The starting design was a 76-residue minibinder directed at small nuclear ribonucleoprotein G, a member of the spliceosomal Sm ring.

Target sequence: MSKAHPPELKKFMDKKLSLKLNGGRHVQGILRGFDPFMNLVIDECVKMATSGQQNNIGMVVIRGNSIIMLEALERV

Starting binder sequence: PPEEVYMSDSYPHLTALLLRLLITATELVYNNPDGPEIALRFLEENRDKIKEAMRRDGIKGEPIISVDDNGIFIRN

Here is the predicted structure of the unmutated complex.
Amino acid sequence: MSKAHPPELKKFMDKKLSLKLNGGRHVQGILRGFDPFMNLVIDECVKMATSGQQNNIGMVVIRGNSIIMLEALERV
Amino acid sequence: PPEEVYMSDSYPHLTALLLRLLITATELVYNNPDGPEIALRFLEENRDKIKEAMRRDGIKGEPIISVDDNGIFIRN
């Protein structure tokens, strides 16, 4: 399941997610909202570098078509 | 039919605004040769709206706005 349908996203609301994005980027954060195009608002977002470095980015809006993989880090 | 947007109770005003702004910013990026620069300018023109949404949600600080291929970043 590389892409979630919008109704499935409701169960992830306010849960910590891990996202793989286009361009080899990996971020984690808390789902605060979404739309039918899988655009996501992620709070407390952390960019995970391949070196192991973590950069806090804050609140982000991620384009749905940039999401390669979405995984919940918390039980739903 | 109108788009459905799903938002948590956390930061609903900022979340709603960011999703709306992302739709426009995405259109600017894909429809113009200088799209990322134009999208950033559009977002900066909306800085006051972003700050007001942050205020309504209880978030303090000055937003640092950036845009890349994955989305919009609001760092505080």

The binder's first helix lay across the target's strands, with L14, T15, L18, L19 and L22 covering a surface that included target F34, N39, V41, M59 and V61. On one side, binder loop residues Y6 and S8 formed backbone hydrogen bonds with target F34 and R32. On the other, I72 and I74 in the binder's second strand paired with target V61 and M59. All structures and binding effects here were predicted, and are presumably fair guesses rather than measurements.

## Design 1: E3R and L19A

With E3R and L19A, the binder was far less likely to bind, by the model. Loop residue E3 had only grazed target P36 and F37, whereas helix residue L19 had rested against target F34, N39 and V41. The mutant could not be placed reliably on the target. Loss of the leucine's hydrophobic bulk is a plausible cause, although neither mutation was tested alone.

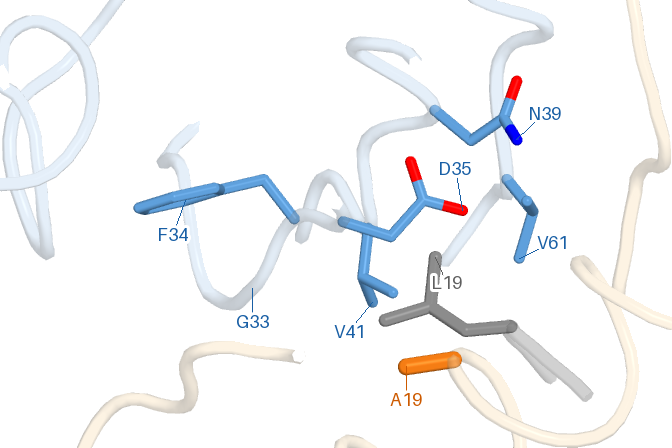
Binder L19A beside target G33, F34, D35, N39, V41 and V61, with the old side chain gray, the new one orange and target residues blue. The close-ups each come from a single predicted structure, whose polar contacts are dashed; the text goes by what most predictions agree on, which may be fewer bonds.

## Design 2: L22H

L22H, made in the starting design's first helix, raised the predicted likelihood of binding, and this design became the current lead. Histidine kept the leucine's contacts with target N39, V61 and R63, while binder Y6 gained a hydrogen bond to target K10. A polar ring may suit this partly polar site better than leucine does.

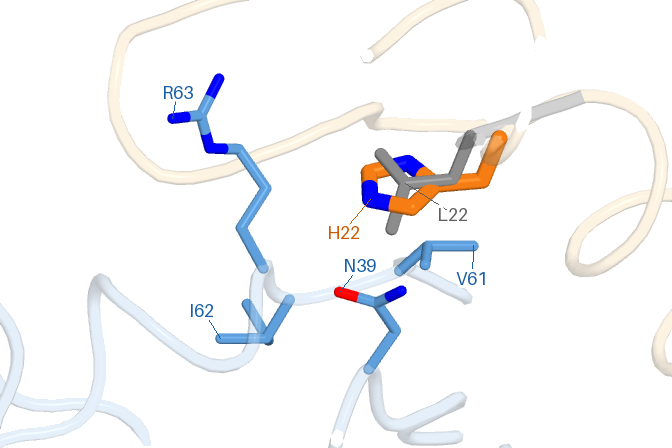
Binder L22H with target N39, V61, I62 and R63.

## Design 3: Y30D

Adding Y30D made binding more likely in the model, and the mutation was kept. Further along the same helix, tyrosine had hydrogen-bonded to target R63 and N65; aspartate formed a salt bridge with R63 instead. Binder T26 also settled against that arginine. The charge pairing presumably outweighed the losses, which included hydrogen bonds from binder Y6 to target K10 and from the binder's D69 backbone to R63.

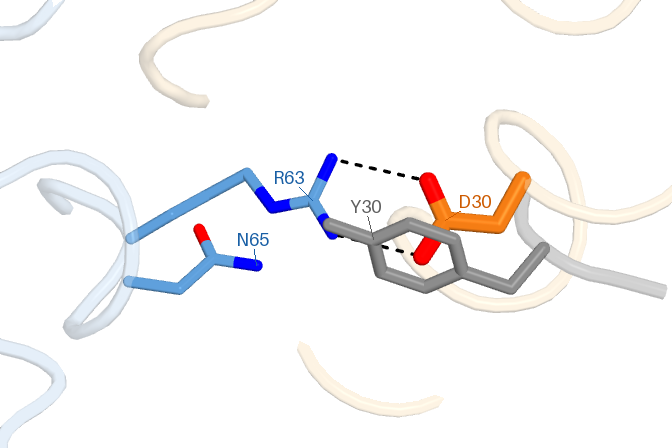
Binder Y30D with target R63 and N65.

## Design 4: T15E

The T15E design was predicted to be less likely to bind than the current lead. Threonine in the helix had touched target V41, and the longer glutamate also reached R32 and M59, without forming a salt bridge. Binder S8 lost its contact with target M13 and its hydrogen bond to D14, suggesting that the larger side chain disturbed the neighbouring loop. Hydrogen bonds regained by binder Y6 and N70 apparently did not compensate.

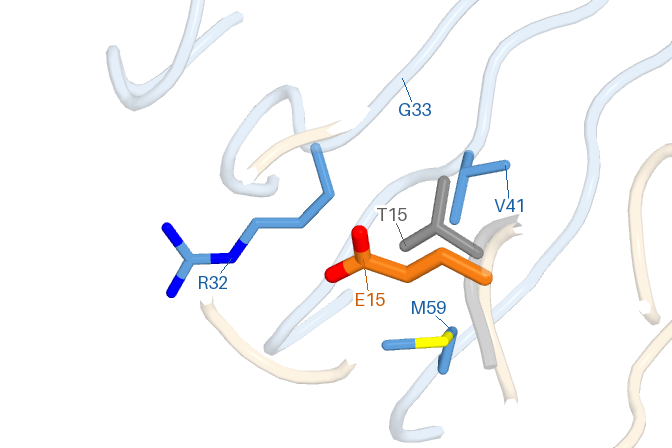
Binder T15E with target R32, G33, V41 and M59.

## Design 5: H22Y

H22Y lowered the modelled chance of binding and was dropped. In the current lead, histidine had by now acquired a hydrogen bond to target N39. Tyrosine kept the same neighbours but bonded to the backbone of target R63 instead, and binder T26 lost contact with R63. The smaller ring probably fitted this site better.

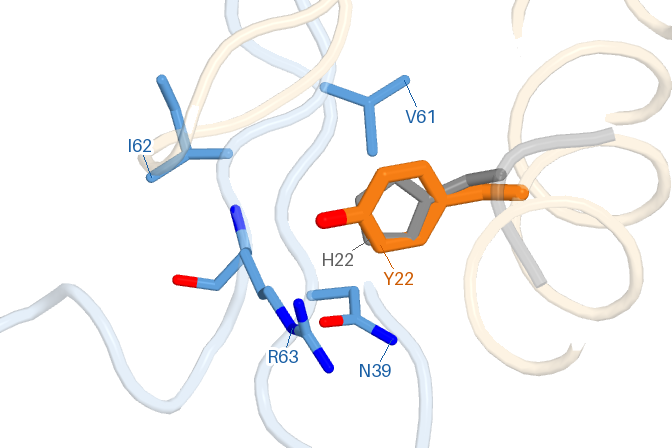
Binder H22Y with target N39, V61, I62 and R63.

## Design 6: D30W, D69L and I72W

Together, D30W, D69L and I72W left the binder less likely to bind, by the model. W72 retained the strand pairing and added side-chain contact with target V61. However, W30 leaned on target R63 without the salt bridge, binder T26 lost its contact there, and loop residue L69 gave up a backbone hydrogen bond to target S66. The polar losses may have outweighed the added packing, but no single mutation could be blamed.

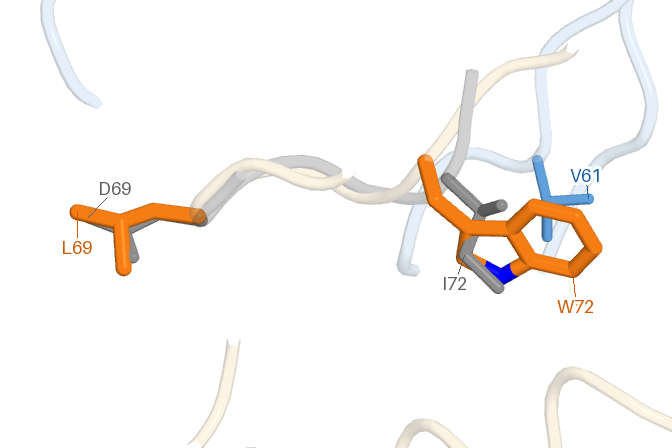
Binder I72W and D69L with target V61.

## Design 7: M7V

M7V gave a design that the model rated more likely to bind, and it became the current lead. Methionine and valine at this loop position both made only glancing contact with target M13, R32 and G33. Binder T15 gained contact with R32, so the effect may have been indirect; the valine's own contacts did not explain it.

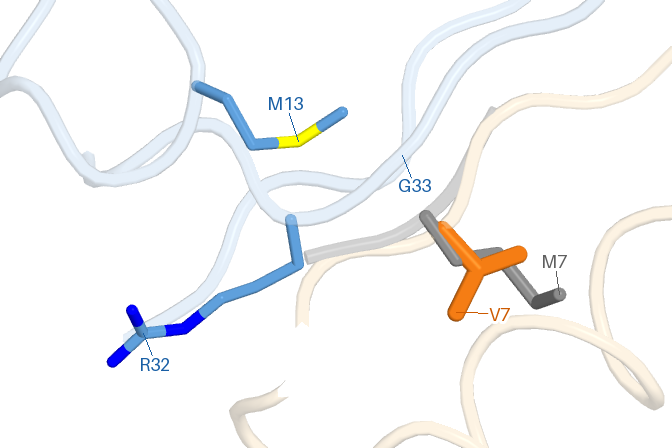
Binder M7V with target M13, R32 and G33.

## Design 8: F73I

F73I left the predicted likelihood of binding about the same and was not adopted. On the binder's second strand, phenylalanine had covered target I57 and V60, while the smaller isoleucine reached only V60. The ring's contact with I57 therefore seemed dispensable.

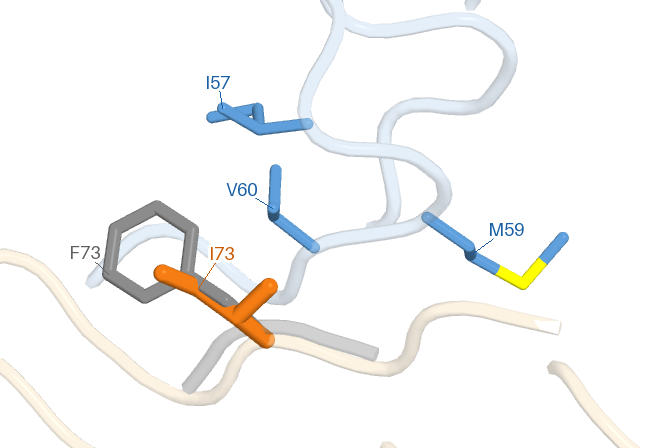
Binder F73I with target I57, M59 and V60.

## Design 9: P2E, P63V and N70G

The loop mutations P2E, P63V and N70G made binding less likely, according to the model. Positions 2 and 63 had no lasting target contact before or after. N70 had touched target L21 and hydrogen-bonded to R25, S66 and the R63 backbone, whereas glycine scarcely met the target. That loss is a reasonable explanation, although replacing the prolines could also have loosened the binder.

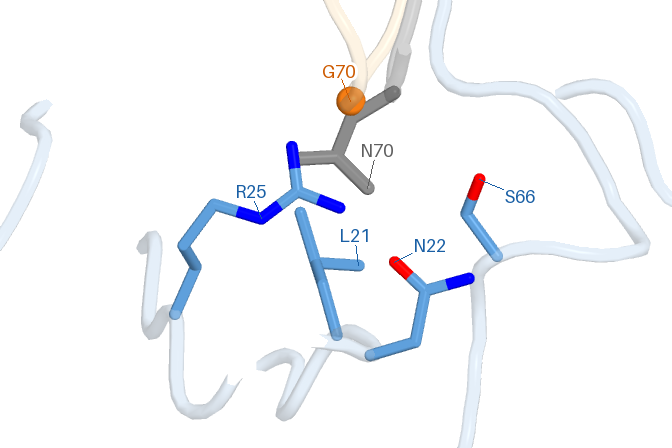
Binder N70G with target L21, N22, R25 and S66.

## Design 10: T15F

With T15F, the design was far less likely to bind in the model. Phenylalanine added target M59 to the threonine's contacts with R32 and V41. Meanwhile, binder S8 lost target M13 and D14, and binder S10 lost R32. As with glutamate, extra bulk on the helix appeared to displace the adjacent loop.

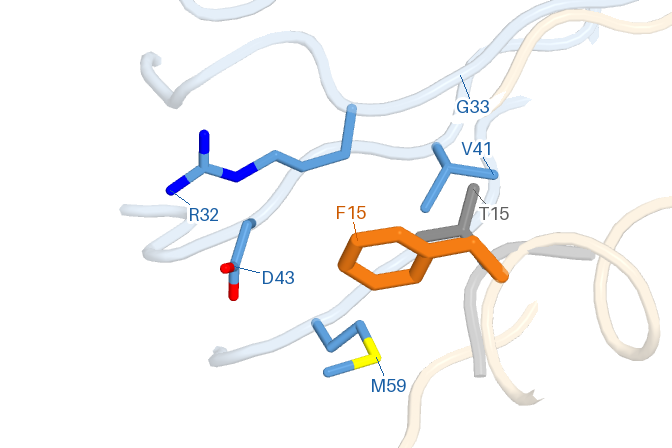
Binder T15F with target R32, G33, V41, D43 and M59.

## Design 11: N70D

The N70D design was computed to be about as likely to bind as the current lead, which stayed in place. Aspartate kept the backbone bond to target R63 and formed a salt bridge with R25, but lost the hydrogen bond to S66. Binder D68 also gained a salt bridge with target K47. These gains and losses may have cancelled.

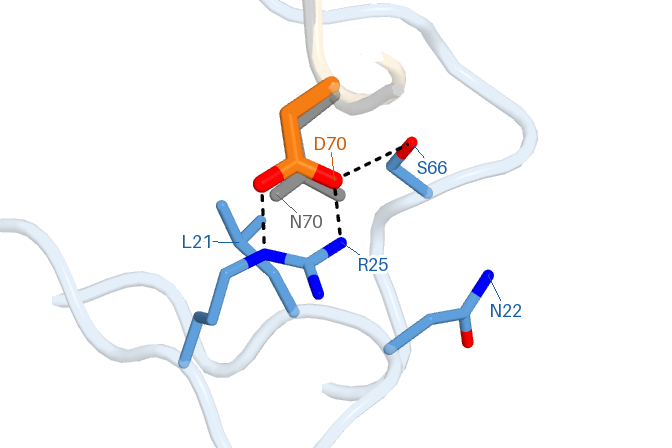
Binder N70D with target L21, N22, R25 and S66.

## Design 12: T15Y

T15Y reduced the predicted chance of binding. Like phenylalanine, tyrosine extended beyond target R32 and V41 to M59. The binder's loop again gave way, as S10 lost target R32 and Y11 lost target D43 and M59. Since acidic and aromatic replacements had all cost loop contacts, size was the likely common problem.

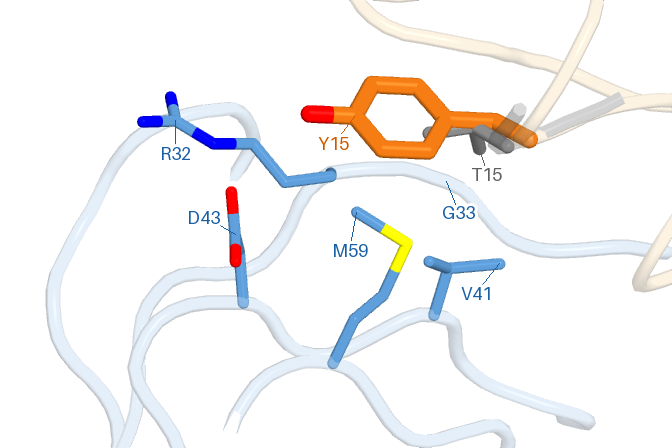
Binder T15Y with target R32, G33, V41, D43 and M59.

## Design 13: E4P and S10K

Combining E4P and S10K made no clear difference to the modelled likelihood of binding, and the pair was set aside. Proline, like glutamate, only brushed target D35 and P36, although binder E3 now lay against P36. Lysine preserved the loop's contact with target R32 but brought a positive charge close to it, possibly offsetting any gain.

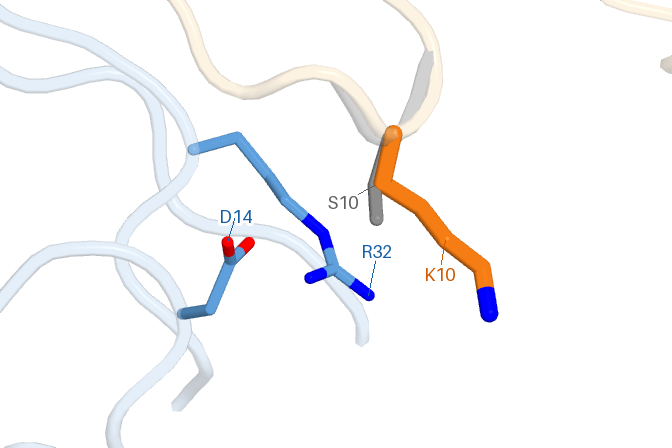
Binder S10K with target D14 and R32.

## Design 14: E4H

After E4H, binding was predicted to be about as likely as before, and the current lead stood. Histidine remained at the fringe of target D35 and P36, as glutamate had. With so little contact, the charge of this loop residue seemed unimportant.

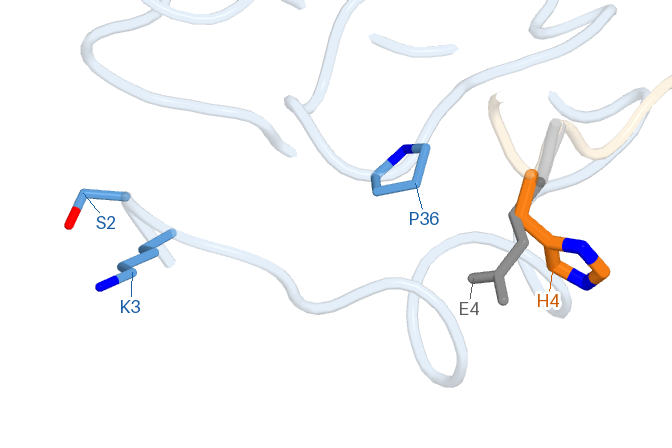
Binder E4H with target S2, K3 and P36.

## Design 15: L14F

The model rated the L14F design less likely to bind. Both side chains rested on target M59 from the first helix. Binder L18 gained contact with target V41, but binder Y11 lost target D43. The ring found no new partner and may instead have crowded its neighbours.

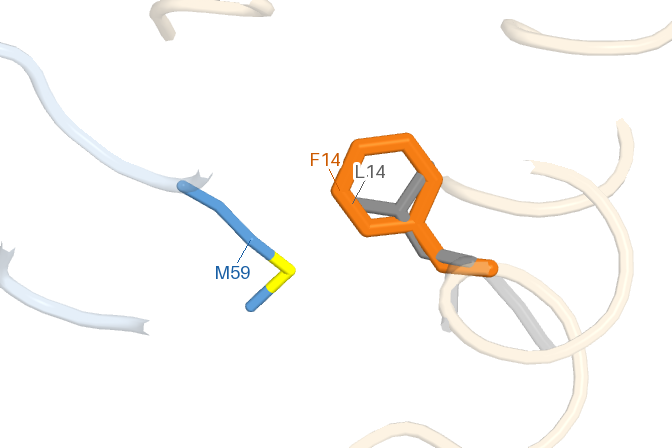
Binder L14F with target M59.

## Design 16: V29A and D30W

The helix mutations V29A and D30W together lowered the computed likelihood of binding. Alanine lost the valine's marginal contact with target R63, and tryptophan made no stable contact in place of the aspartate's salt bridge. Binder T26 also parted from R63. As in design 6, this was consistent with a useful role for the salt bridge, though D30W was never tested alone.

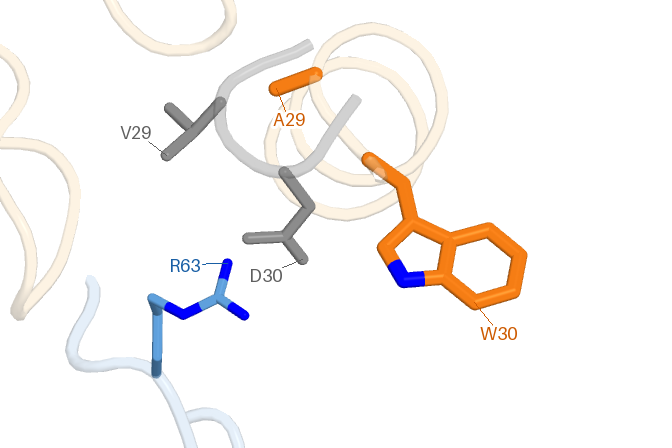
Binder D30W and V29A with target R63.

## Design 17: E4P, T26M and I74L

With E4P, T26M and I74L, the binder was more likely to bind, by the model, and all three were carried forward. Binder P4 and E3 now both lay against target P36. M26 kept the helix's contact with target R63, and L74 kept the strand's backbone bond to target M59, while binder N70 lost contact with target L21. Closer packing near the binder's N terminus may have helped, but the contributions could not be separated.

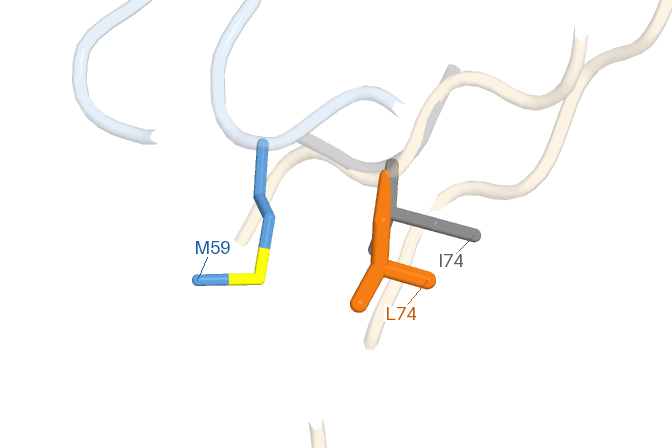
Binder I74L with target M59.

## Design 18: E3I and S10K

E3I and S10K increased the predicted likelihood of binding, and this design became the current lead. Isoleucine extended the loop's contact from target P36 to F37, a nonpolar patch that should suit it better than glutamate. Lysine, like serine, touched target R32, despite now sharing its charge. The added hydrophobic contact is a plausible explanation, but E3I was not tested alone.

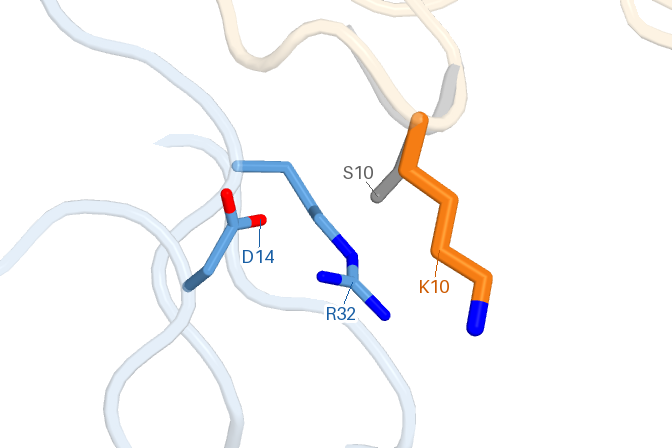
Binder S10K with target D14 and R32.

## Design 19: T15V

T15V left the modelled chance of binding essentially unchanged and was not retained. Valine, close to threonine in size and branching, made the same contacts with target R32 and V41. A compact shape thus seemed to matter more here than the hydroxyl group.

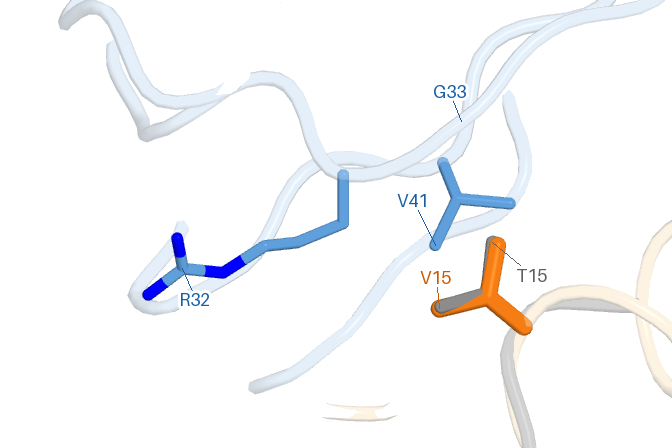
Binder T15V with target R32, G33 and V41.

## Final design and target preferences

Design 18 was the best overall and was predicted to be far more likely to bind than the starting design. It carried E3I, E4P, M7V, S10K, L22H, T26M, Y30D and I74L.

Final binder sequence: PPIPVYVSDKYPHLTALLLRLHITAMELVDNNPDGPEIALRFLEENRDKIKEAMRRDGIKGEPIISVDDNGIFLRN

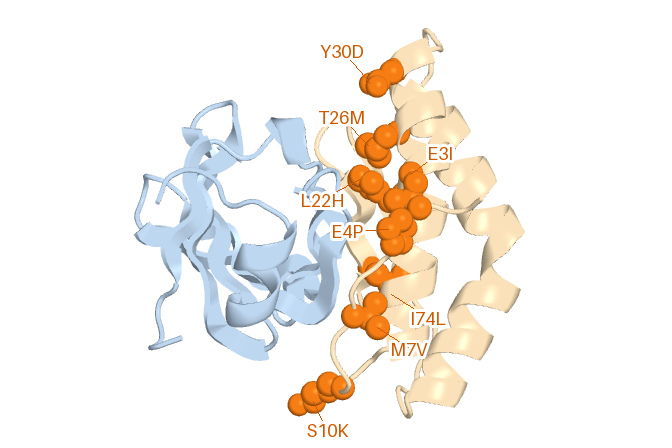
The whole final complex, with the target pale blue, the binder pale orange and side chains that differ from the start shown as orange spheres.

The predictions favored a binder helix with leucines at 14, 18 and 19 over target F34, V41, M59 and V61, and a compact threonine or valine at 15. Towards target N39 and R63 they favored polar partners: histidine at binder position 22 for a hydrogen bond, and aspartate at 30 for a salt bridge.

On the flanks, binder Y6, S8, I72 and L74 supplied backbone pairing, and either asparagine or aspartate served at 70. Valine was preferred to methionine at 7. The best design also placed nonpolar residues at 3 and 4 against the target's P36 and F37 loop, although these arrived with other mutations.

The predictions disfavored long or aromatic side chains at binder position 15, phenylalanine at 14 and tyrosine at 22, as well as combinations that removed L19, D30 or the side chain at 70. Added bulk was generally a poor trade when it cost neighbouring residues their contacts with the target.